# Substitutions in an antibody Fv designed against a Bacteroidota histidine kinase

The starting design was an antibody Fv modelled against a largely helical surface of a histidine kinase from Bacteroidota. It engaged this surface through its three heavy-chain CDRs and CDR-L3.

Target sequence, possibly a single domain of the kinase: MNEKPNLDYIQKISGGDQAFEEKLLAVIRKEIVVEIDEYQENMKELLLDKASENIHKLKHKISILGLEKGYKIAVEFEEELKRGDFCHKEQFDEILKNILTFINES

Starting design: VH: QVQLQQSGPELVRPGVSVKISCKGSGYTFTDYFMHWVKQSHAESLEWIGVILPGLGMANYNQKFKDKATMTVDISSSTAYLELARLTSEDSAIYYCAREPILQRYSDYWGQGTLVTVSS VL: DIVMTQTPKFLLVSAGDKVTITCKASQSISNDLTWYQQKPGQSPKLLIYYASNRFAGVPDRFTGSGYGTDFTFTISTVQAEDLAVYFCQQSILNPLTFGGGTKVEIK

Computed backbone of the complex, before any changes:
Amino acid sequence: MNEKPNLDYIQKISGGDQAFEEKLLAVIRKEIVVEIDEYQENMKELLLDKASENIHKLKHKISILGLEKGYKIAVEFEEELKRGDFCHKEQFDEILKNILTFINES
Amino acid sequence: QVQLQQSGPELVRPGVSVKISCKGSGYTFTDYFMHWVKQSHAESLEWIGVILPGLGMANYNQKFKDKATMTVDISSSTAYLELARLTSEDSAIYYCAREPILQRYSDYWGQGTLVTVSS
Amino acid sequence: DIVMTQTPKFLLVSAGDKVTITCKASQSISNDLTWYQQKPGQSPKLLIYYASNRFAGVPDRFTGSGYGTDFTFTISTVQAEDLAVYFCQQSILNPLTFGGGTKVEIK
Repeated sequence: MNEKPNLDYIQKISGGDQAFEEKLLAVIRKEIVVEIDEYQENMKELLLDKASENIHKLKHKISILGLEKGYKIAVEFEEELKRGDFCHKEQFDEILKNILTFINES
Repeated sequence: QVQLQQSGPELVRPGVSVKISCKGSGYTFTDYFMHWVKQSHAESLEWIGVILPGLGMANYNQKFKDKATMTVDISSSTAYLELARLTSEDSAIYYCAREPILQRYSDYWGQGTLVTVSS
Repeated sequence: DIVMTQTPKFLLVSAGDKVTITCKASQSISNDLTWYQQKPGQSPKLLIYYASNRFAGVPDRFTGSGYGTDFTFTISTVQAEDLAVYFCQQSILNPLTFGGGTKVEIK
């Protein structure tokens, strides 16, 4: 997967309003850390319905961070977990790792 | 089917406030941003702003910053526009319009809410 | 604010005529331009996004082109049901702004 997290979409929807852009990024950083932790705990406990709910929230932040392919993987993994299927788990976890790296470096 | 159902017409006196609603159904509410647009006559559309339901954040046209307040209720899939201290200049049709995340266009619009400020 | 200048303001045409509407931005908006159709008594409907992409279900007679500041919207063979006001909109810079509209009437 060659795409990387980036701020291009956040900048576009902020439309030149730097104060709004900074607030939006701050909200995403705060929420996504909590949501990733909850996802990981629910997966560890095999609470798959709750993990699917975590992915539902995470997929929107994944898309806002410019990860179009990552969004598609998240959508499929969300549905897989409802069936007890884990096909996209490793790909999804890699996306989350890349996001955490990006957030920590910016 | 996708539907954006807006609240009914409002006939109000100057100086009061009105709150109009836009209920989304037939789609995942948080997959879309919600815009509000004012149409004061057939050839005049003005962007009021956009609200991001998943984050509860709104960005306003500065012209409307002291006039309009946008909110959402995710549990009911409903967006709200509150208009304060109404004057005759606020008489218009107000539309909600949804924008898919990652896109920059509004693919579906509500039917509009007529606000008439009597003077 | 980006001013969107839309011309003409009004067209009276016959069915079968070609309709051409132009939209000029006061600064470059790349291809972040959308065309909407508003029929009498209805809300706006999406026709063209990103200057030239036809939205699903929109007939082939509707086309758009342009990049930067100069954009064109065309109805190749206008039909009676195309009676509407047409609007362009830029979405590159806040506040988002619309053109002043073009009213198309059919004789």

Numbering is sequential along each chain. Binder residues are labelled VH or VL, and residues without a chain label belong to the target.

In CDR-H2, VH M57 lay against a mostly nonpolar patch formed by F20, K23, L24 and V27, with VH N59 beside F20. In CDR-H1, VH D31 and the backbone of VH T30 hydrogen-bonded to H60, while VH F33 met Y9 and I13. CDR-H3 placed VH I101 against H60, VH R104 against I13, and VH L102 against Y9, S63 and E68, with a backbone hydrogen bond to Y9. VL N94 hydrogen-bonded to the backbone of S14 and G15.

All structures, and every gain, loss or lack of change in binding, were computed rather than measured. Each design was compared with its parent, the best design up to that point.

## VH M57L

VH M57L was expected to raise affinity for the target. Leucine kept the contacts that methionine had made with F20, L24 and V27, though not with K23. Elsewhere, VH R104 reached K12 and VH L102 lost E68. Being branched and less flexible, leucine may have settled on this hydrophobic patch at a lower entropic cost. This design became the parent.

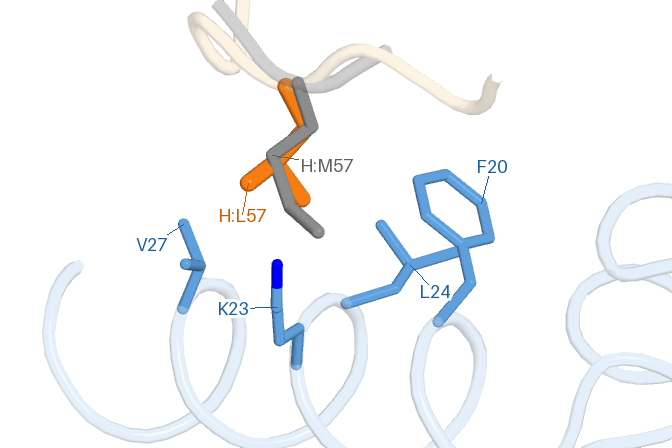
VH M57L beside target F20, K23, L24 and V27, with the old side chain in gray, the new one in orange and target residues in blue. These views use one predicted model apiece and draw its polar contacts as dashes; the description keeps to bonds found in a majority of the models.

## VH G54M

For the VH G54M design, the predicted strength of binding grew. Glycine had made no lasting contact from this CDR-H2 position, whereas methionine rested against H60, and VH L102 regained E68. The flexible thioether side chain probably filled unused space beside the histidine ring. The substitution was carried forward.

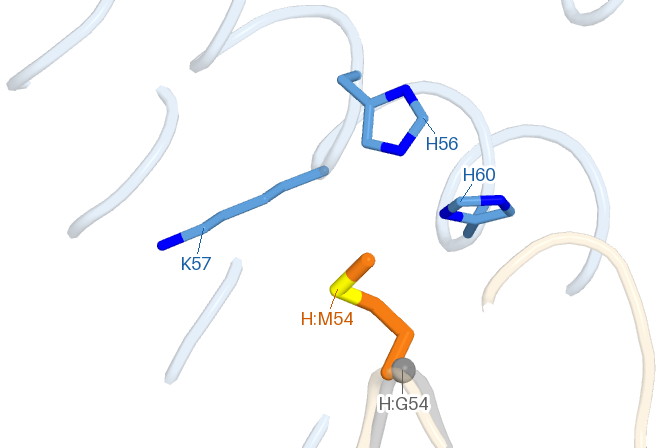
VH G54M with target H56, K57 and H60.

## VH R104N

The VH R104N design appeared, as modelled, to bind about as strongly as the parent. Arginine had reached from CDR-H3 to K12 and I13, but asparagine only grazed K12. VH L52 picked up I13 and VH N59 formed hydrogen bonds to the backbone of I13 and S14, while VL N94 lost its bond to S14. These changes may have offset one another, and the parent was kept.

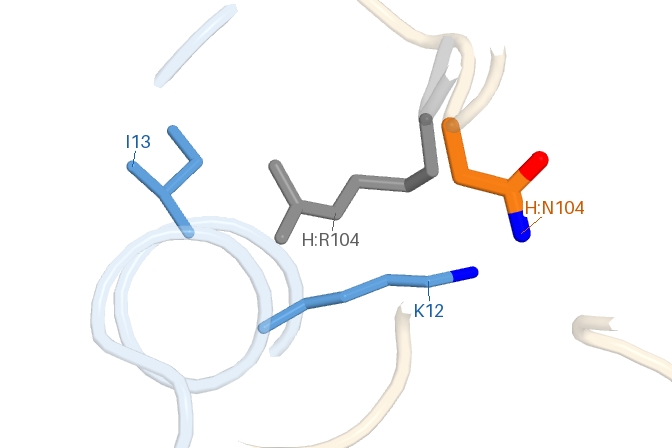
VH R104N with target K12 and I13.

## VH R104I

VH R104I was expected to leave binding much as it was. Isoleucine also gave up I13 and only brushed K12. VH N59 again bonded to the backbone of I13 and S14, VL N94 again lost its S14 bond, and VL D32 formed a salt bridge with K12. Tolerance of both a polar and a nonpolar replacement suggested that the arginine's charge and reach were dispensable. The substitution was not adopted.

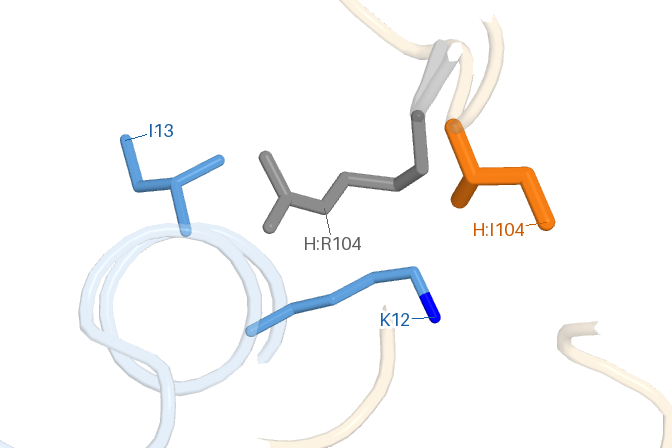
VH R104I with target K12 and I13.

## VH L52V

VH L52V was expected to lower affinity sharply. Leucine in this CDR-H2 position had leaned on F20, whereas valine made no persistent contact with the target, and VH I101 also lost H60. Valine is shorter and branches closer to the backbone, so it probably could not reach the aromatic ring. The parent was retained.

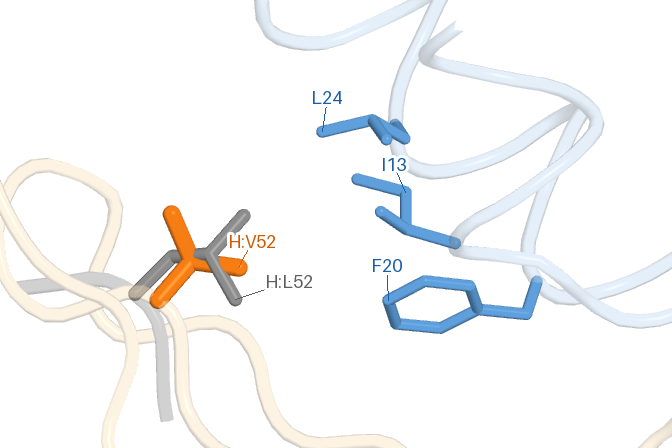
VH L52V with target I13, F20 and L24.

## VH D31H

For the VH D31H design, the computed strength of binding shrank greatly. Histidine still lay against H60 but did not reproduce the aspartate's hydrogen bond. The backbone bond from VH T30 to H60 disappeared too, as did the contact of VH L102 with E68. A compact, negatively charged acceptor probably suited this cluster of target histidines and lysines better than a ring did. Aspartate was kept.

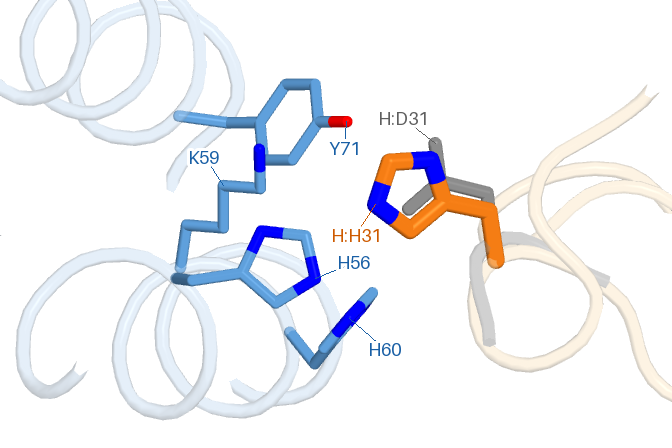
VH D31H with target H56, K59, H60 and Y71.

## VL N94L

In the prediction, the VL N94L design seemed to bind far less strongly than the parent. Asparagine had hydrogen-bonded to the S14 backbone and, through its own backbone, to that of G15. Leucine touched both residues but bonded to neither. VH L55 gained V27, and VH R104 lost I13. In this parent, CDR-L3 probably depended on hydrogen bonds to the exposed target backbone, which nonpolar contact did not replace. The design was set aside.

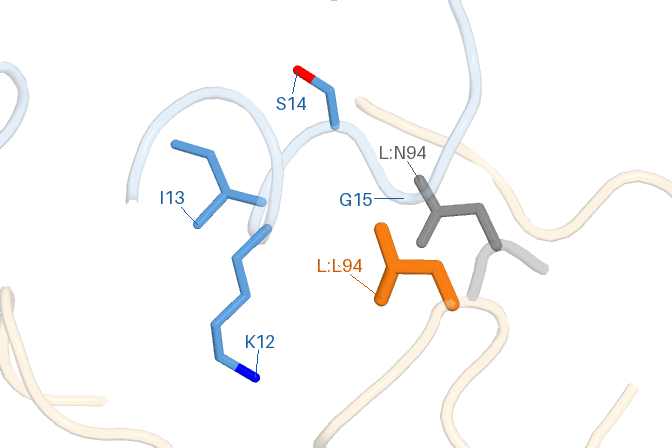
VL N94L with target K12, I13, S14 and G15.

## VH L55I

VH L55I was expected to leave binding essentially unchanged. Leucine had sat loosely at the edge of a surface comprising L24, V27, I28, E31, K61 and I64. Isoleucine made firmer contact with L24, V27, K61 and I64, while VH R104 lost K12. The closer fit of this equally sized side chain brought no evident net benefit, and the parent stood.

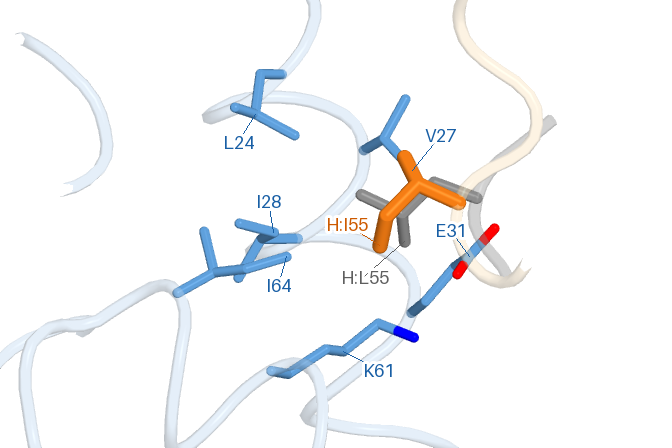
VH L55I with target L24, V27, I28, E31, K61 and I64.

## VH L57F

VH L57F was expected to lower affinity substantially. In the current parent, leucine contacted F20, K23, L24 and V27. Phenylalanine kept all but V27, and VH L52 lost its hold on F20. The rigid ring may have fitted the patch poorly and disturbed its CDR-H2 neighbour. Leucine was retained.

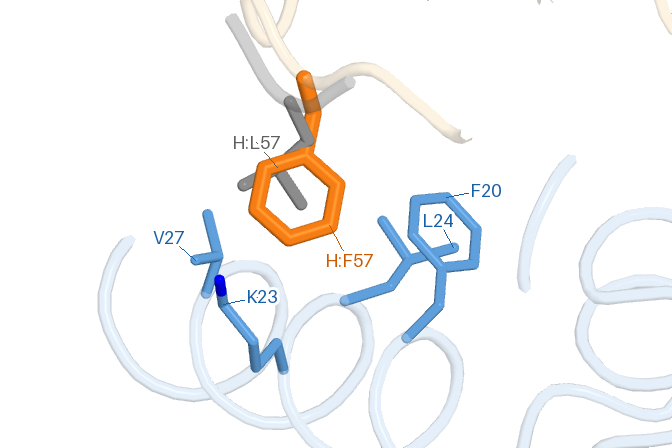
VH L57F with target F20, K23, L24 and V27.

## VH L55F

For the VH L55F design, the modelled strength of binding grew. Where leucine had made only glancing contacts, phenylalanine settled against L24, I28, H60, K61 and I64. The larger ring probably bridged the hydrophobic surface between these helical segments more fully than leucine or isoleucine could. This design became the parent.

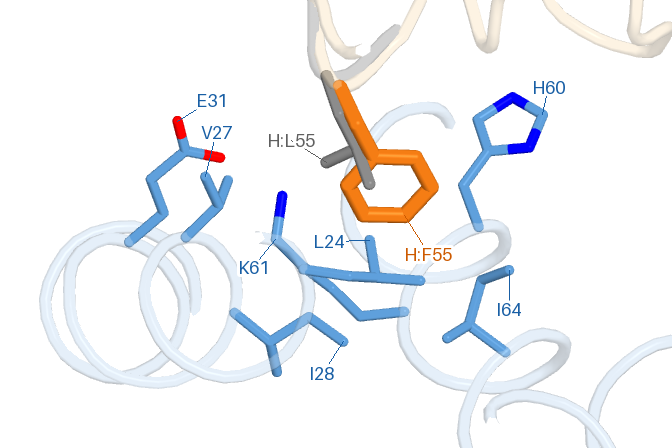
VH L55F with target L24, V27, I28, H60, K61 and I64.

## VH L102S + VL I92Y + VL L93I

The VH L102S + VL I92Y + VL L93I design appeared, as computed, to bind more strongly than the parent. Serine kept the backbone bond to Y9 and exchanged leucine's packing against Y9, E68 and Y71 for a hydrogen bond to S63, a natural partner for a small hydroxyl side chain. The old CDR-L3 residues had only skimmed the loop around G15, whereas VL Y92 lay against K12 and VL I93 against K12 and G15.

Elsewhere, VH D31 gained a hydrogen bond to H56 but lost a salt bridge to K59, and VH T30 lost its bonds to H56 and H60. VH M54 reached K61, and VH F55 reached V27. Better polar pairing and fuller cover of the K12 side chain may both have helped, but no substitution was tested alone. All three were carried forward.

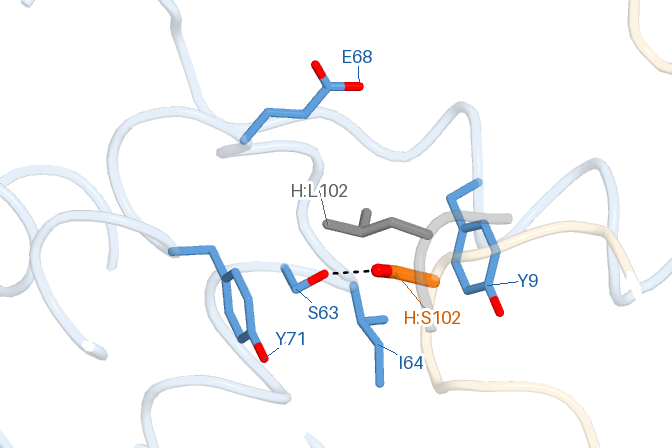
VH L102S with target Y9, S63, I64, E68 and Y71.

## VH L52F + VH L57M + VH R104T

VH L52F + VH L57M + VH R104T was expected to weaken binding markedly. VH F52 kept F20 but traded L24 for I13, and VH M57 contacted the same residues as leucine had. VH T104 lost the arginine's contact with Y9 and scarcely reached K12. Although VH N59 and VL N94 gained contacts, VH M54 lost K61, VH F55 lost V27 and VL Y92 lost K12. Disturbed CDR-H2 packing was a plausible cause, though the individual effects could not be separated. The parent was kept.

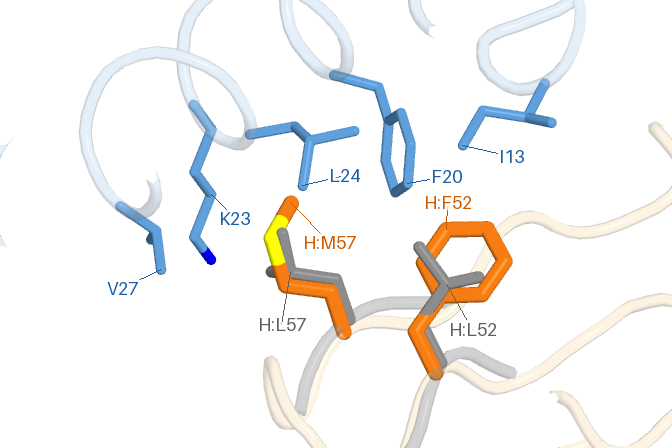
VH L52F + VH L57M with target I13, F20, K23, L24 and V27.

## VH D31S + VH F55I + VL Y92F

VH D31S + VH F55I + VL Y92F was expected to lower affinity steeply. Serine preserved the hydrogen bond to H60 but not the one to H56. Isoleucine held V27 but gave up L24, I28 and I64, while VL F92 still met K12. VH F33 gained I13, and VH M54 lost K61. The decline was consistent with the earlier preferences for VH D31 and VH F55, but could not be assigned to either. None of the substitutions was adopted.

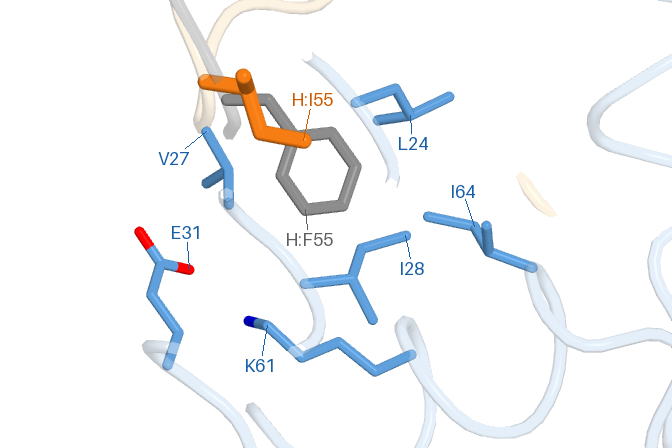
VH F55I with target L24, V27, I28 and I64.

## VH I101G

For the VH I101G design, the predicted strength of binding fell sharply. Isoleucine had rested on H60 and I64, whereas glycine made only faint contact with H60 and S63. VH L52 lost L24, and VH M54 lost H60 and K61, losses that new contacts from VH N59 and VH Q103 did not make good. Removing the side chain probably left a gap and loosened CDR-H3, unsettling CDR-H2 in turn. Isoleucine was retained.

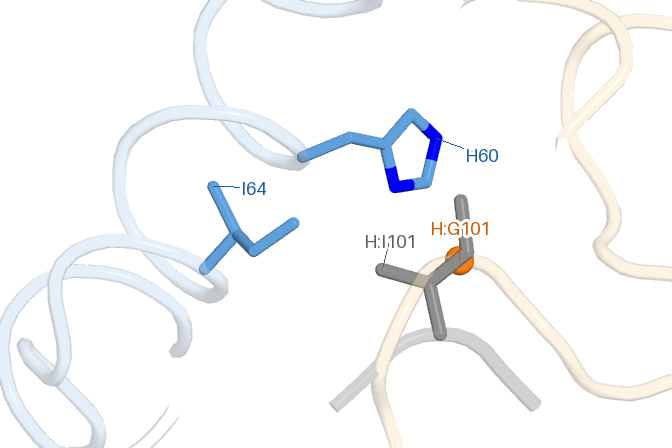
VH I101G with target H60 and I64.

## VH L52F + VH L57D + VH N59H

As modelled, the VH L52F + VH L57D + VH N59H design seemed to bind much less strongly than the parent. VH F52 again exchanged L24 for I13, and VH D57 formed a salt bridge with K23 but also lost L24. VH H59 preserved the contact with F20 and the bond to the S14 backbone. VH M54 lost K61, and VH S102 lost its bond to S63. Placing a charge on a hydrophobic patch may have cost more than the salt bridge returned, although the other substitutions could have contributed. The design was dropped.

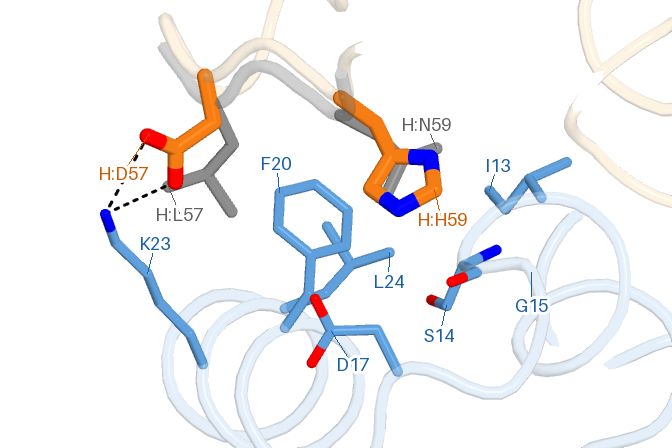
VH L57D + VH N59H with target I13, S14, F20, K23 and L24.

## VH A58I + VH S102A + VL Y92D

VH A58I + VH S102A + VL Y92D was expected to weaken binding greatly. VH I58, like the alanine before it, hardly engaged F20. VH A102 kept the backbone bond to Y9 but lost the hydrogen bond to S63, and VL D92 replaced ring contact with K12 by a salt bridge. VH F33, VH F55 and VH R104 gained contacts, but VH L52 lost F20 and L24, and VH M54 lost K61. Any of these losses could have outweighed the new charge pair. The parent remained unchanged.

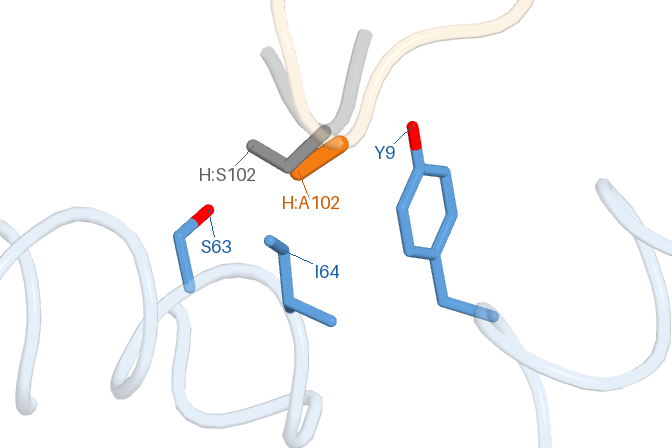
VH S102A with target Y9, S63 and I64.

## VH F33L + VL Y92I + VL N94V

VH F33L + VL Y92I + VL N94V was expected to leave affinity largely intact. VH L33 still met Y9, while VL I92 kept only slight contact with K12. VL V94 lost the asparagine's bond to the I13 backbone, but retained the backbone-to-backbone bond with K12 and lay against both residues. VH T30 regained its bonds to H56 and H60, VH D31 exchanged its H56 bond and H60 packing for a salt bridge with K59, and VH L52 lost F20. The surviving backbone bond may explain the contrast with VL N94L, although the parent and accompanying substitutions differed. This design was not adopted.

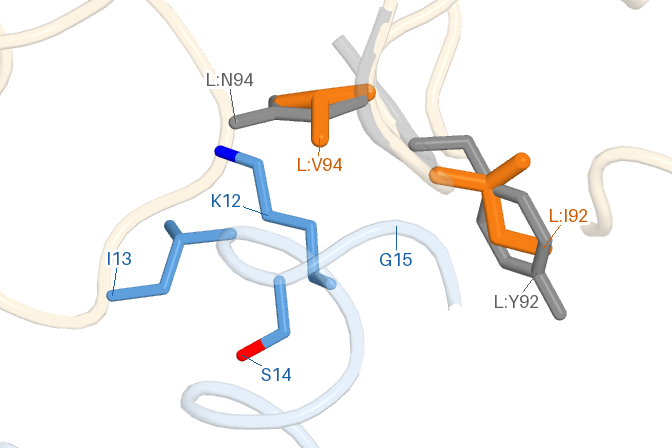
VL Y92I + VL N94V with target K12, I13, S14 and G15.

## The final design and what the target favored

The best design combined VH G54M + VH L55F + VH M57L + VH L102S + VL I92Y + VL L93I. It was predicted to bind far more strongly than the starting design, and its interface was modelled with confidence.

Final design: VH: QVQLQQSGPELVRPGVSVKISCKGSGYTFTDYFMHWVKQSHAESLEWIGVILPMFGLANYNQKFKDKATMTVDISSSTAYLELARLTSEDSAIYYCAREPISQRYSDYWGQGTLVTVSS VL: DIVMTQTPKFLLVSAGDKVTITCKASQSISNDLTWYQQKPGQSPKLLIYYASNRFAGVPDRFTGSGYGTDFTFTISTVQAEDLAVYFCQQSYINPLTFGGGTKVEIK

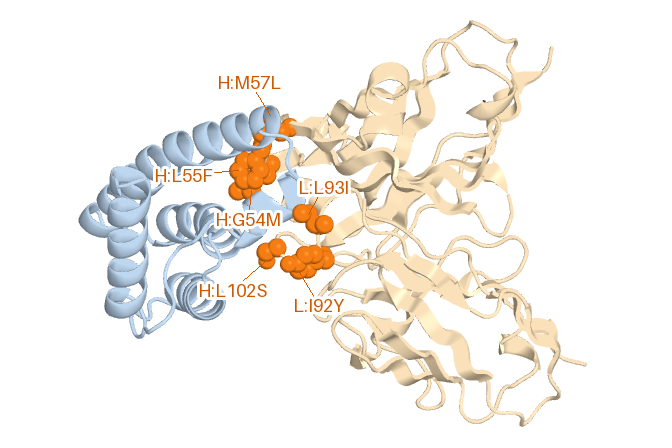
The final complex, with the target in pale blue, the binder in pale orange and side chains that differ from the start as orange spheres.

The predictions favored a hydrophobic core with closely matched side-chain sizes. VH L52 and VH L57 covered F20 and L24, the aromatic VH F55 spanned L24, V27, I28 and I64, and VH M54 and VH I101 supplied nonpolar bulk beside H60.

Around this core, they favored a small acidic residue, VH D31, facing H56 and H60, and hydrogen bonding from VL position 94 to the target backbone. VH N59 added a bond to the S14 backbone. The small polar VH S102 at S63 was favored as a set with VL Y92 and VL I93 against K12. VH position 104 tolerated asparagine or isoleucine, and VH position 33 accepted leucine against Y9 in one combination.

The predictions argued against shortening VH L52 or VH I101, putting a ring at VH position 31 or 57, and losing the hydrogen bonds between CDR-L3 and the target backbone. Combinations that traded packing for salt bridges to K12 or K23 also fared poorly, so well-fitted nonpolar contact was the better-supported choice beside these lysines.